# Mutating a minibinder against a putative viral phosphatase

The target was a putative dual specificity phosphatase from Sulfolobales Beppu filamentous virus 3.

Target sequence: MIVRRVDDIVWQSDYEYAIKHGNEYDYVISVAKECKHPRASLWIPQDDNVYIPADRYVTVYNFIKQHDNGKSKFLIHCCAGMSRSVAYSIAYLVLRYGITVSEAKRRMGINYMLHPDIEKSLVM

Starting binder, 65 residues: MTAAERFEIARRALHRQLSRILSPEQLERVRRNRRSYSPEEQEEAAREIGRRFGFLDERGRWRRP

All structures and binding outcomes here were predicted by computation, and none was measured.

## Design 1: N33S

The short version for N33S: likely far worse binding than the template, meaning the best design so far, here the starting binder. N33, in the binder's second helix, had rested against target V94 and T100 and hydrogen-bonded to the backbone of V101 and L122. Serine is shorter and may have been unable to bridge those segments, although the variant could not be placed reliably on the target. The mutation was dropped.

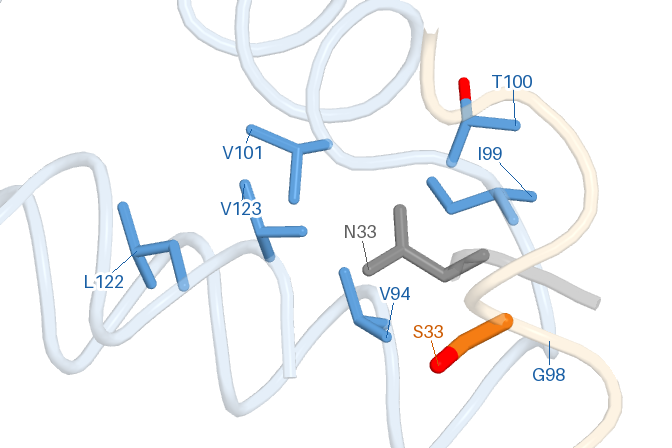
N33S near target V94, T100, V101 and L122, with the old side chain gray, the new one orange and target residues blue. Throughout, dashed lines are the polar contacts of just the one model drawn; the text follows the consensus of the predictions, so the two can differ.

## Design 2: Q26D and E40A

Owing to Q26D and E40A, the complex was predicted to strengthen. In helix 2, aspartate kept glutamine's hydrogen bond and close contact with target Y61, and its negative charge added a salt bridge to K65. Position 40, in helix 3, had no lasting target contact before or after. The salt bridge was thus the likelier cause, though neither mutation was tested alone.

Elsewhere, binder R11 gained a hydrogen bond to the backbone of target M124, L18 met A54, and the I21 backbone bonded to N62. Binder N33 lost V94, V101 and L122 and bonded to the I99 backbone instead. This design became the template.

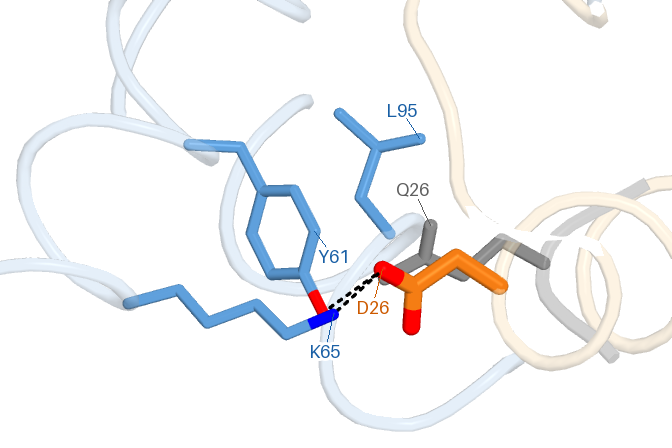
Q26D with target Y61, K65 and L95.

## Design 3: I21G and L27A

Scoring of I21G with L27A suggested much poorer binding, and no dependable complex emerged. I21, in helix 1, had lain against target D55 and V58, whereas L27, in helix 2, had no regular target partner. Glycine removes the side chain and tends to loosen a helix, making I21G the stronger suspect, but L27A could have disturbed the binder's own fold. Neither was kept.

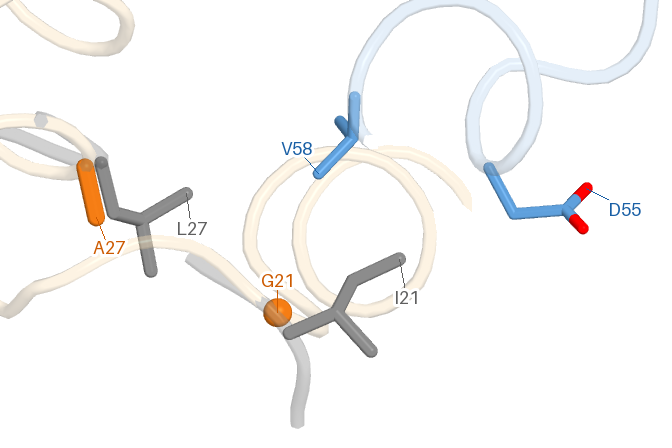
I21G and L27A, with target D55 and V58.

## Design 4: V30P

The binder carrying V30P was predicted to underperform the template by a wide margin and was discarded. V30 had supplied a nonpolar contact with target L95 and M124. The variant's position on the target was uncertain. Proline cannot donate a backbone hydrogen bond, so it probably distorted helix 2, which also carried D26, R29 and N33.

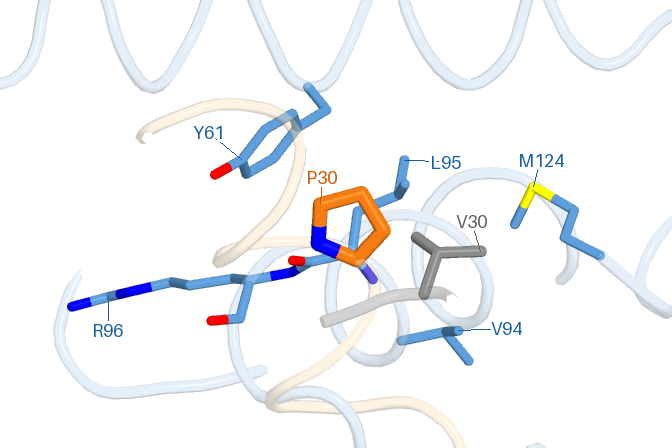
V30P laid onto the earlier pose, near target Y61, L95 and M124.

## Design 5: I21V and R29E

Given I21V and R29E, the variant was expected to fall far short of the template. Valine retained target V58 but lost D55 and the backbone bond to N62. R29, in helix 2, had hydrogen-bonded to the backbone of target L95 and lain along R96, Y97 and G98. Glutamate instead formed salt bridges with K65 and R96, and the binder sat differently. The new charge pairs apparently did not repay what was lost, though the mutations' shares could not be separated here. Both were dropped.

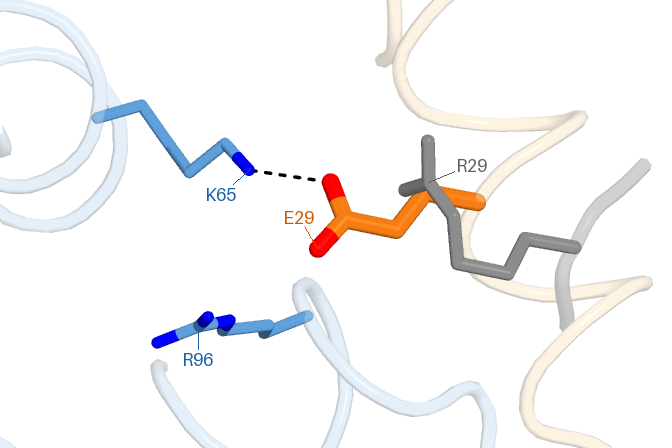
R29E with target K65 and R96, the old binder laid onto the new pose.

## Design 6: I49A and R52K

If I49A and R52K were made, predicted binding would be severely compromised. In helix 3, I49 had only grazed target V123, while R52 had leaned on Y51. No trustworthy complex was obtained. Lysine lacks the flat guanidinium group that suits an aromatic ring, and alanine may have left a gap between the binder's helices. Either could have mattered, and the template stood.

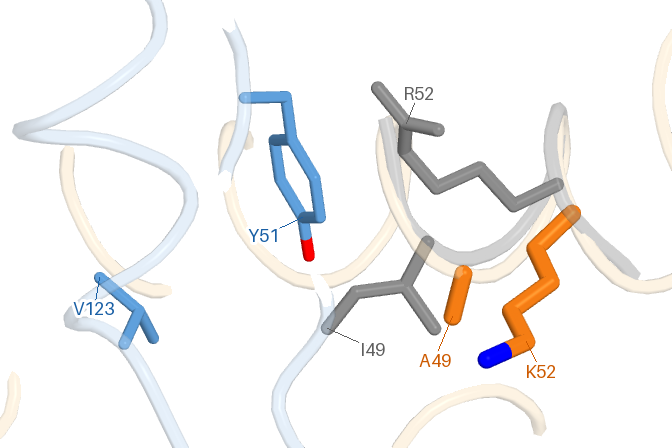
R52K and I49A laid onto the earlier pose, with target Y51 and V123.

## Design 7: N33V

The short version for N33V: likely much worse binding. Valine fitted against target G98, I99 and T100, but the hydrogen bond to the I99 backbone disappeared. Binder R11, L18 and Y37 also lost contacts, while S23 gained target K65, and E48 and I49 settled against V123. Together with the serine result, this suggested that position 33 needed both the reach and the hydrogen bonding of asparagine, which was retained.

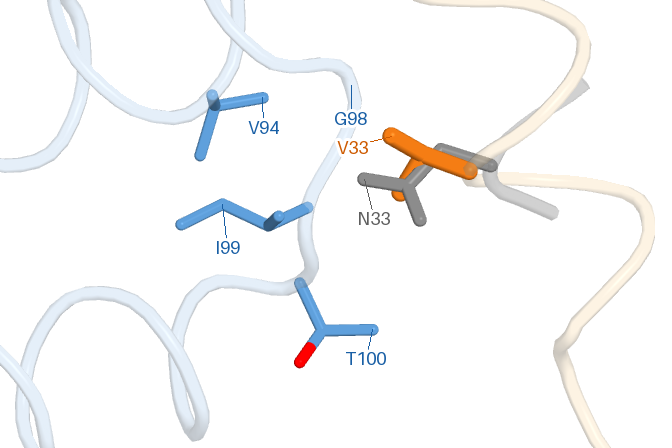
N33V with target V94, G98, I99 and T100.

## Design 8: R11Q and L18Y

Owing to R11Q and L18Y, both in helix 1, the modelled complex weakened. Glutamine lost arginine's hydrogen bond to the backbone of target M124. Tyrosine kept leucine's contact with A54 and extended to V58 and M124. Despite gains at binder S23, N33 and R34, both Y37 and A45 left target V123. The larger ring may have nudged the binder aside, but its effect was not isolated. Neither mutation was kept.

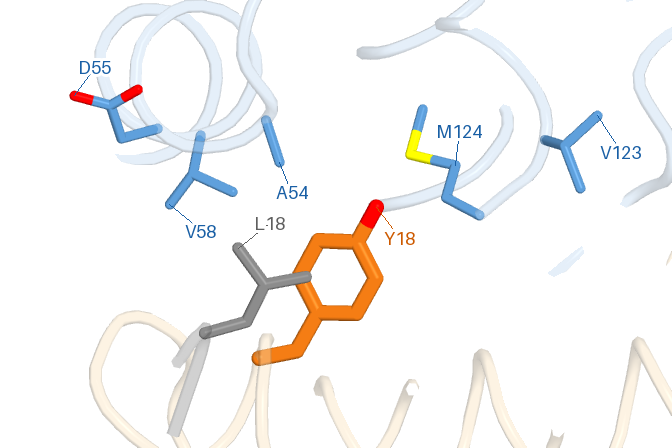
L18Y with target A54, V58 and M124.

## Design 9: D26F and N33D

Scoring of D26F with N33D suggested far poorer binding, with no clear placement on the target. Phenylalanine could supply neither aspartate's hydrogen bond to target Y61 nor its salt bridge to K65. At position 33, aspartate kept asparagine's size but lacked the amide that can donate hydrogen bonds to backbone carbonyls. Either loss could have explained the result, and both mutations were dropped.

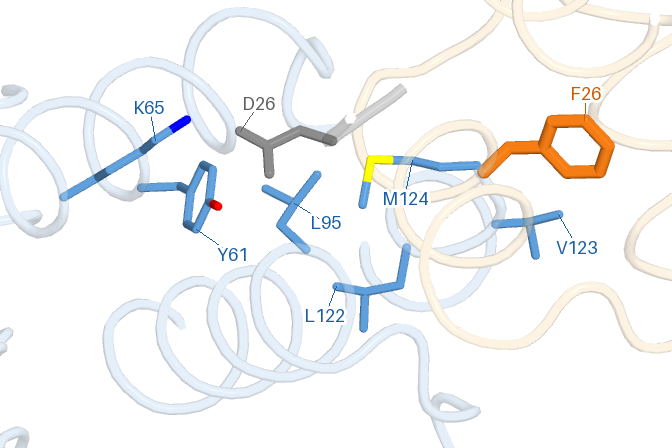
D26F laid onto the earlier pose, near target Y61, K65 and L95.

## Design 10: L18F and A45L

The binder carrying L18F and A45L was predicted to underperform the template. Phenylalanine kept target A54 and added M124, yet leucine, in helix 3, merely brushed V123, where alanine had fitted closely. Binder I21 and N33 gained some packing, but Y37 left V123 and the hydrogen bonds from R11 and I21 were lost. Extra bulk at one or both sites probably spoiled the fit, and the template was unchanged.

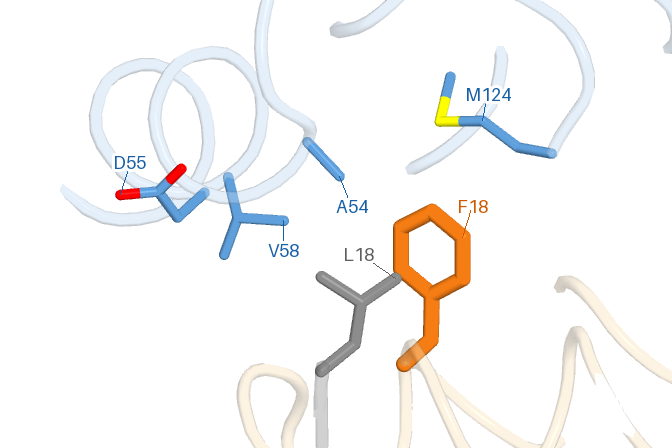
L18F with target A54, V58 and M124.

## Design 11: E44R

Given E44R, the variant was expected to fall short of the template in binding. E44, in helix 3, had only lightly touched target K120, and arginine found no stable partner. So small a contact change explained little, but placing a positive charge near a lysine may have turned attraction into repulsion. Glutamate was retained.

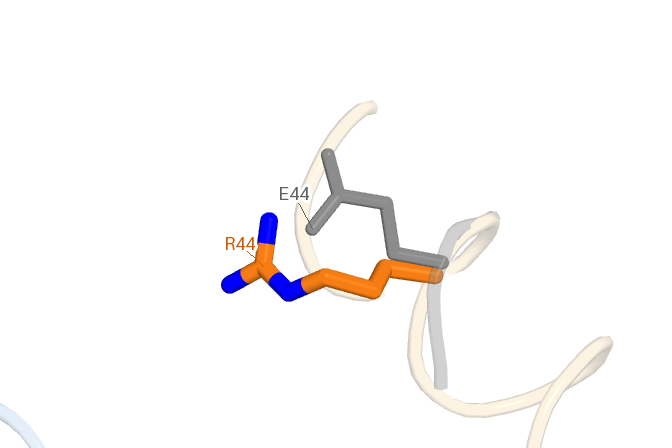
E44R, with the old binder laid onto the new pose and no target residue close enough to draw.

## Design 12: R11E and D26K

If R11E and D26K were made, predicted binding would be badly compromised. The variant had no well-defined position on the target. Glutamate could not replace arginine as a donor to the backbone of target M124, and lysine put a positive charge where aspartate had paired with K65. Repulsion there was plausible, though the charge reversals were not tested separately. Neither was carried forward.

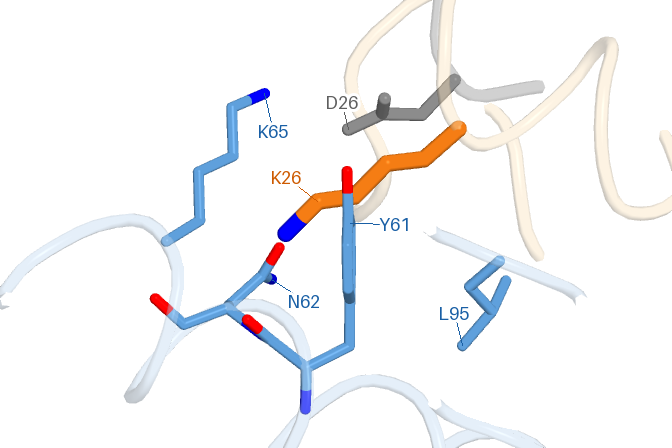
D26K laid onto the earlier pose, near target Y61, N62 and K65.

## Design 13: R11Q and I21V

The short version for R11Q with I21V: likely far worse binding. Glutamine again lost target M124. Valine kept V58 and the backbone bond to N62 but no longer reached D55, and binder Y37 and A45 parted from V123. R11Q had accompanied a milder decline in design 8, hinting that isoleucine's extra carbon mattered, although the partner mutations differed. The template stood.

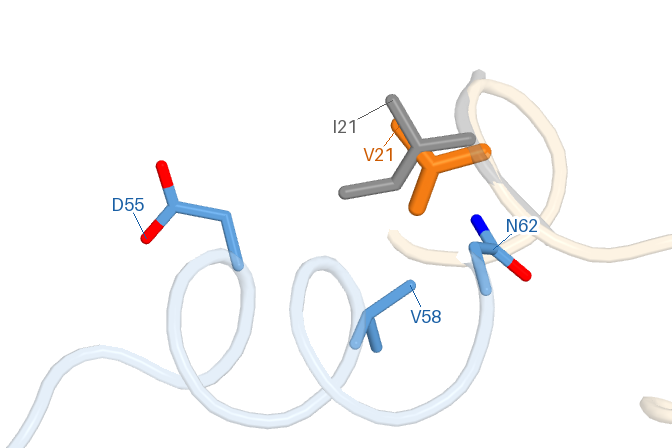
I21V with target D55, V58 and N62.

## Design 14: R29E

Owing to R29E alone, the complex was predicted to weaken sharply. As in design 5, the binder shifted, exchanging arginine's contacts along target L95 to G98 for salt bridges with K65 and R96. This mutation was therefore sufficient for a large loss without I21V. Arginine's length and its donation to the target backbone seemed to matter more than pairing with nearby positive charges, and it was retained.

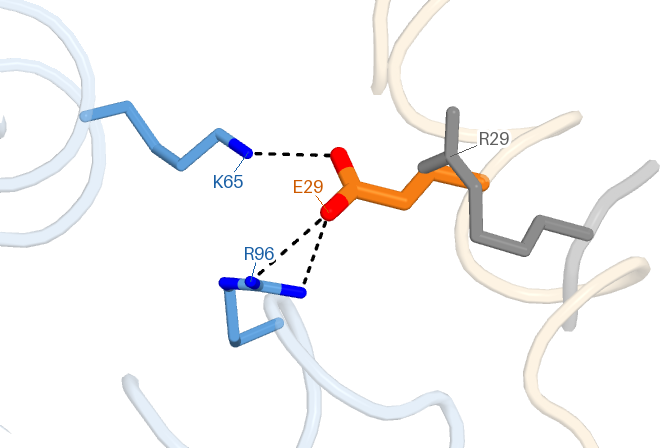
R29E beside target K65 and R96, with the old binder laid onto the new pose.

## Design 15: A45E and I49M

Scoring of A45E with I49M suggested much poorer binding and yielded no credible complex. Both positions had faced target V123, A45 closely and I49 marginally. Glutamate may have forced a charge against that nonpolar side chain, while flexible methionine may have altered the packing of helix 3. Both mutations were discarded.

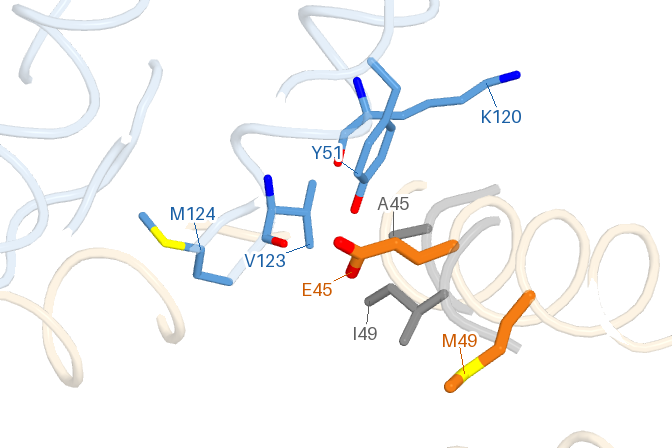
A45E and I49M laid onto the earlier pose, near target K120, V123 and M124.

## Design 16: F7I

The binder carrying F7I was predicted to outperform the template. F7, in helix 1, had touched target V123, whereas isoleucine made no persistent target contact. Meanwhile, binder N33 recovered V94 and its hydrogen bonds to the V101 and L122 backbone. R11 lost its bond to M124, and R29 lost its packing with R96 and Y97, though it now bonded to the R96 backbone. Removing the ring may have let helix 2 seat more favorably. This design became the template.

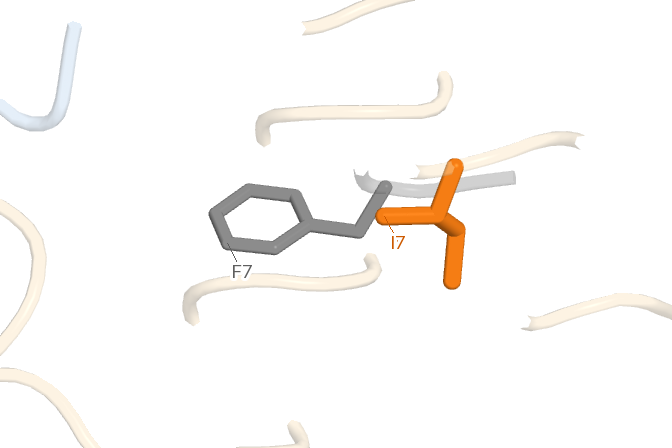
F7I, with the old binder laid onto the new pose and no target residue near enough to draw.

## Design 17: R29L and E48W

Given R29L and E48W, the variant was expected to fall short of the new template. Leucine kept target G98 but could not make arginine's hydrogen bonds to the L95 and R96 backbone. Tryptophan, in helix 3, kept glutamate's contact with Y51 and added D117 and K120. Binder Q17 and R34 gained contacts, L22 lost target L95, and R52 traded Y51 for a salt bridge with D55. The missing backbone bonds were a plausible cause, but tryptophan's effect remained unresolved. Neither mutation was kept.

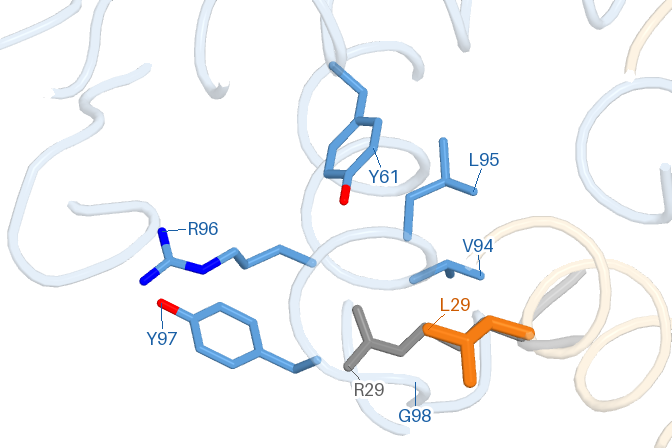
R29L with target L95, R96 and G98.

## The final design

Design 16 was the best overall. With Q26D, E40A and F7I, it had a confidently modelled interface and was predicted to bind far better than the starting binder.

Final sequence: MTAAERIEIARRALHRQLSRILSPEDLERVRRNRRSYSPAEQEEAAREIGRRFGFLDERGRWRRP

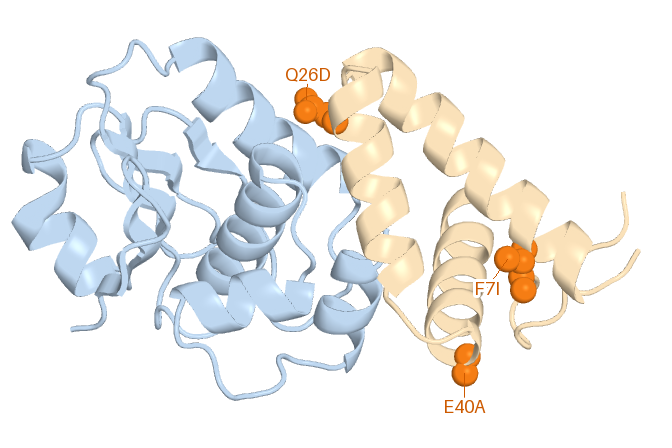
The final complex, with the target pale blue, the binder pale orange and side chains that differ from the start as orange spheres.

## What the target wanted from a binder

The predictions favored a precisely fitted helix 2: aspartate at 26 for target Y61 and K65, arginine at 29 for the L95 and R96 backbone, nonpolar valine at 30 against M124, and asparagine at 33 for the V101 and L122 backbone. Single mutations gave the clearest warnings, against glutamate at 29, proline at 30, and serine or valine at 33.

On either side, the predictions favored moderately sized nonpolar residues: binder L18 against target A54, I21 against D55 and V58, and A45 against V123, although this evidence came from paired mutations. Binder L22 lay against target V58, Y61 and L95, Y37 against V101 and V123, and E48 and R52 against Y51. Glutamate was preferred to arginine at 44, opposite target K120, and isoleucine to phenylalanine at 7.

The changes to avoid, on these predictions, were those that removed hydrogen bond donors from 29 or 33, shortened 21, enlarged 18 or 45, or placed a positive charge opposite target K65 or K120.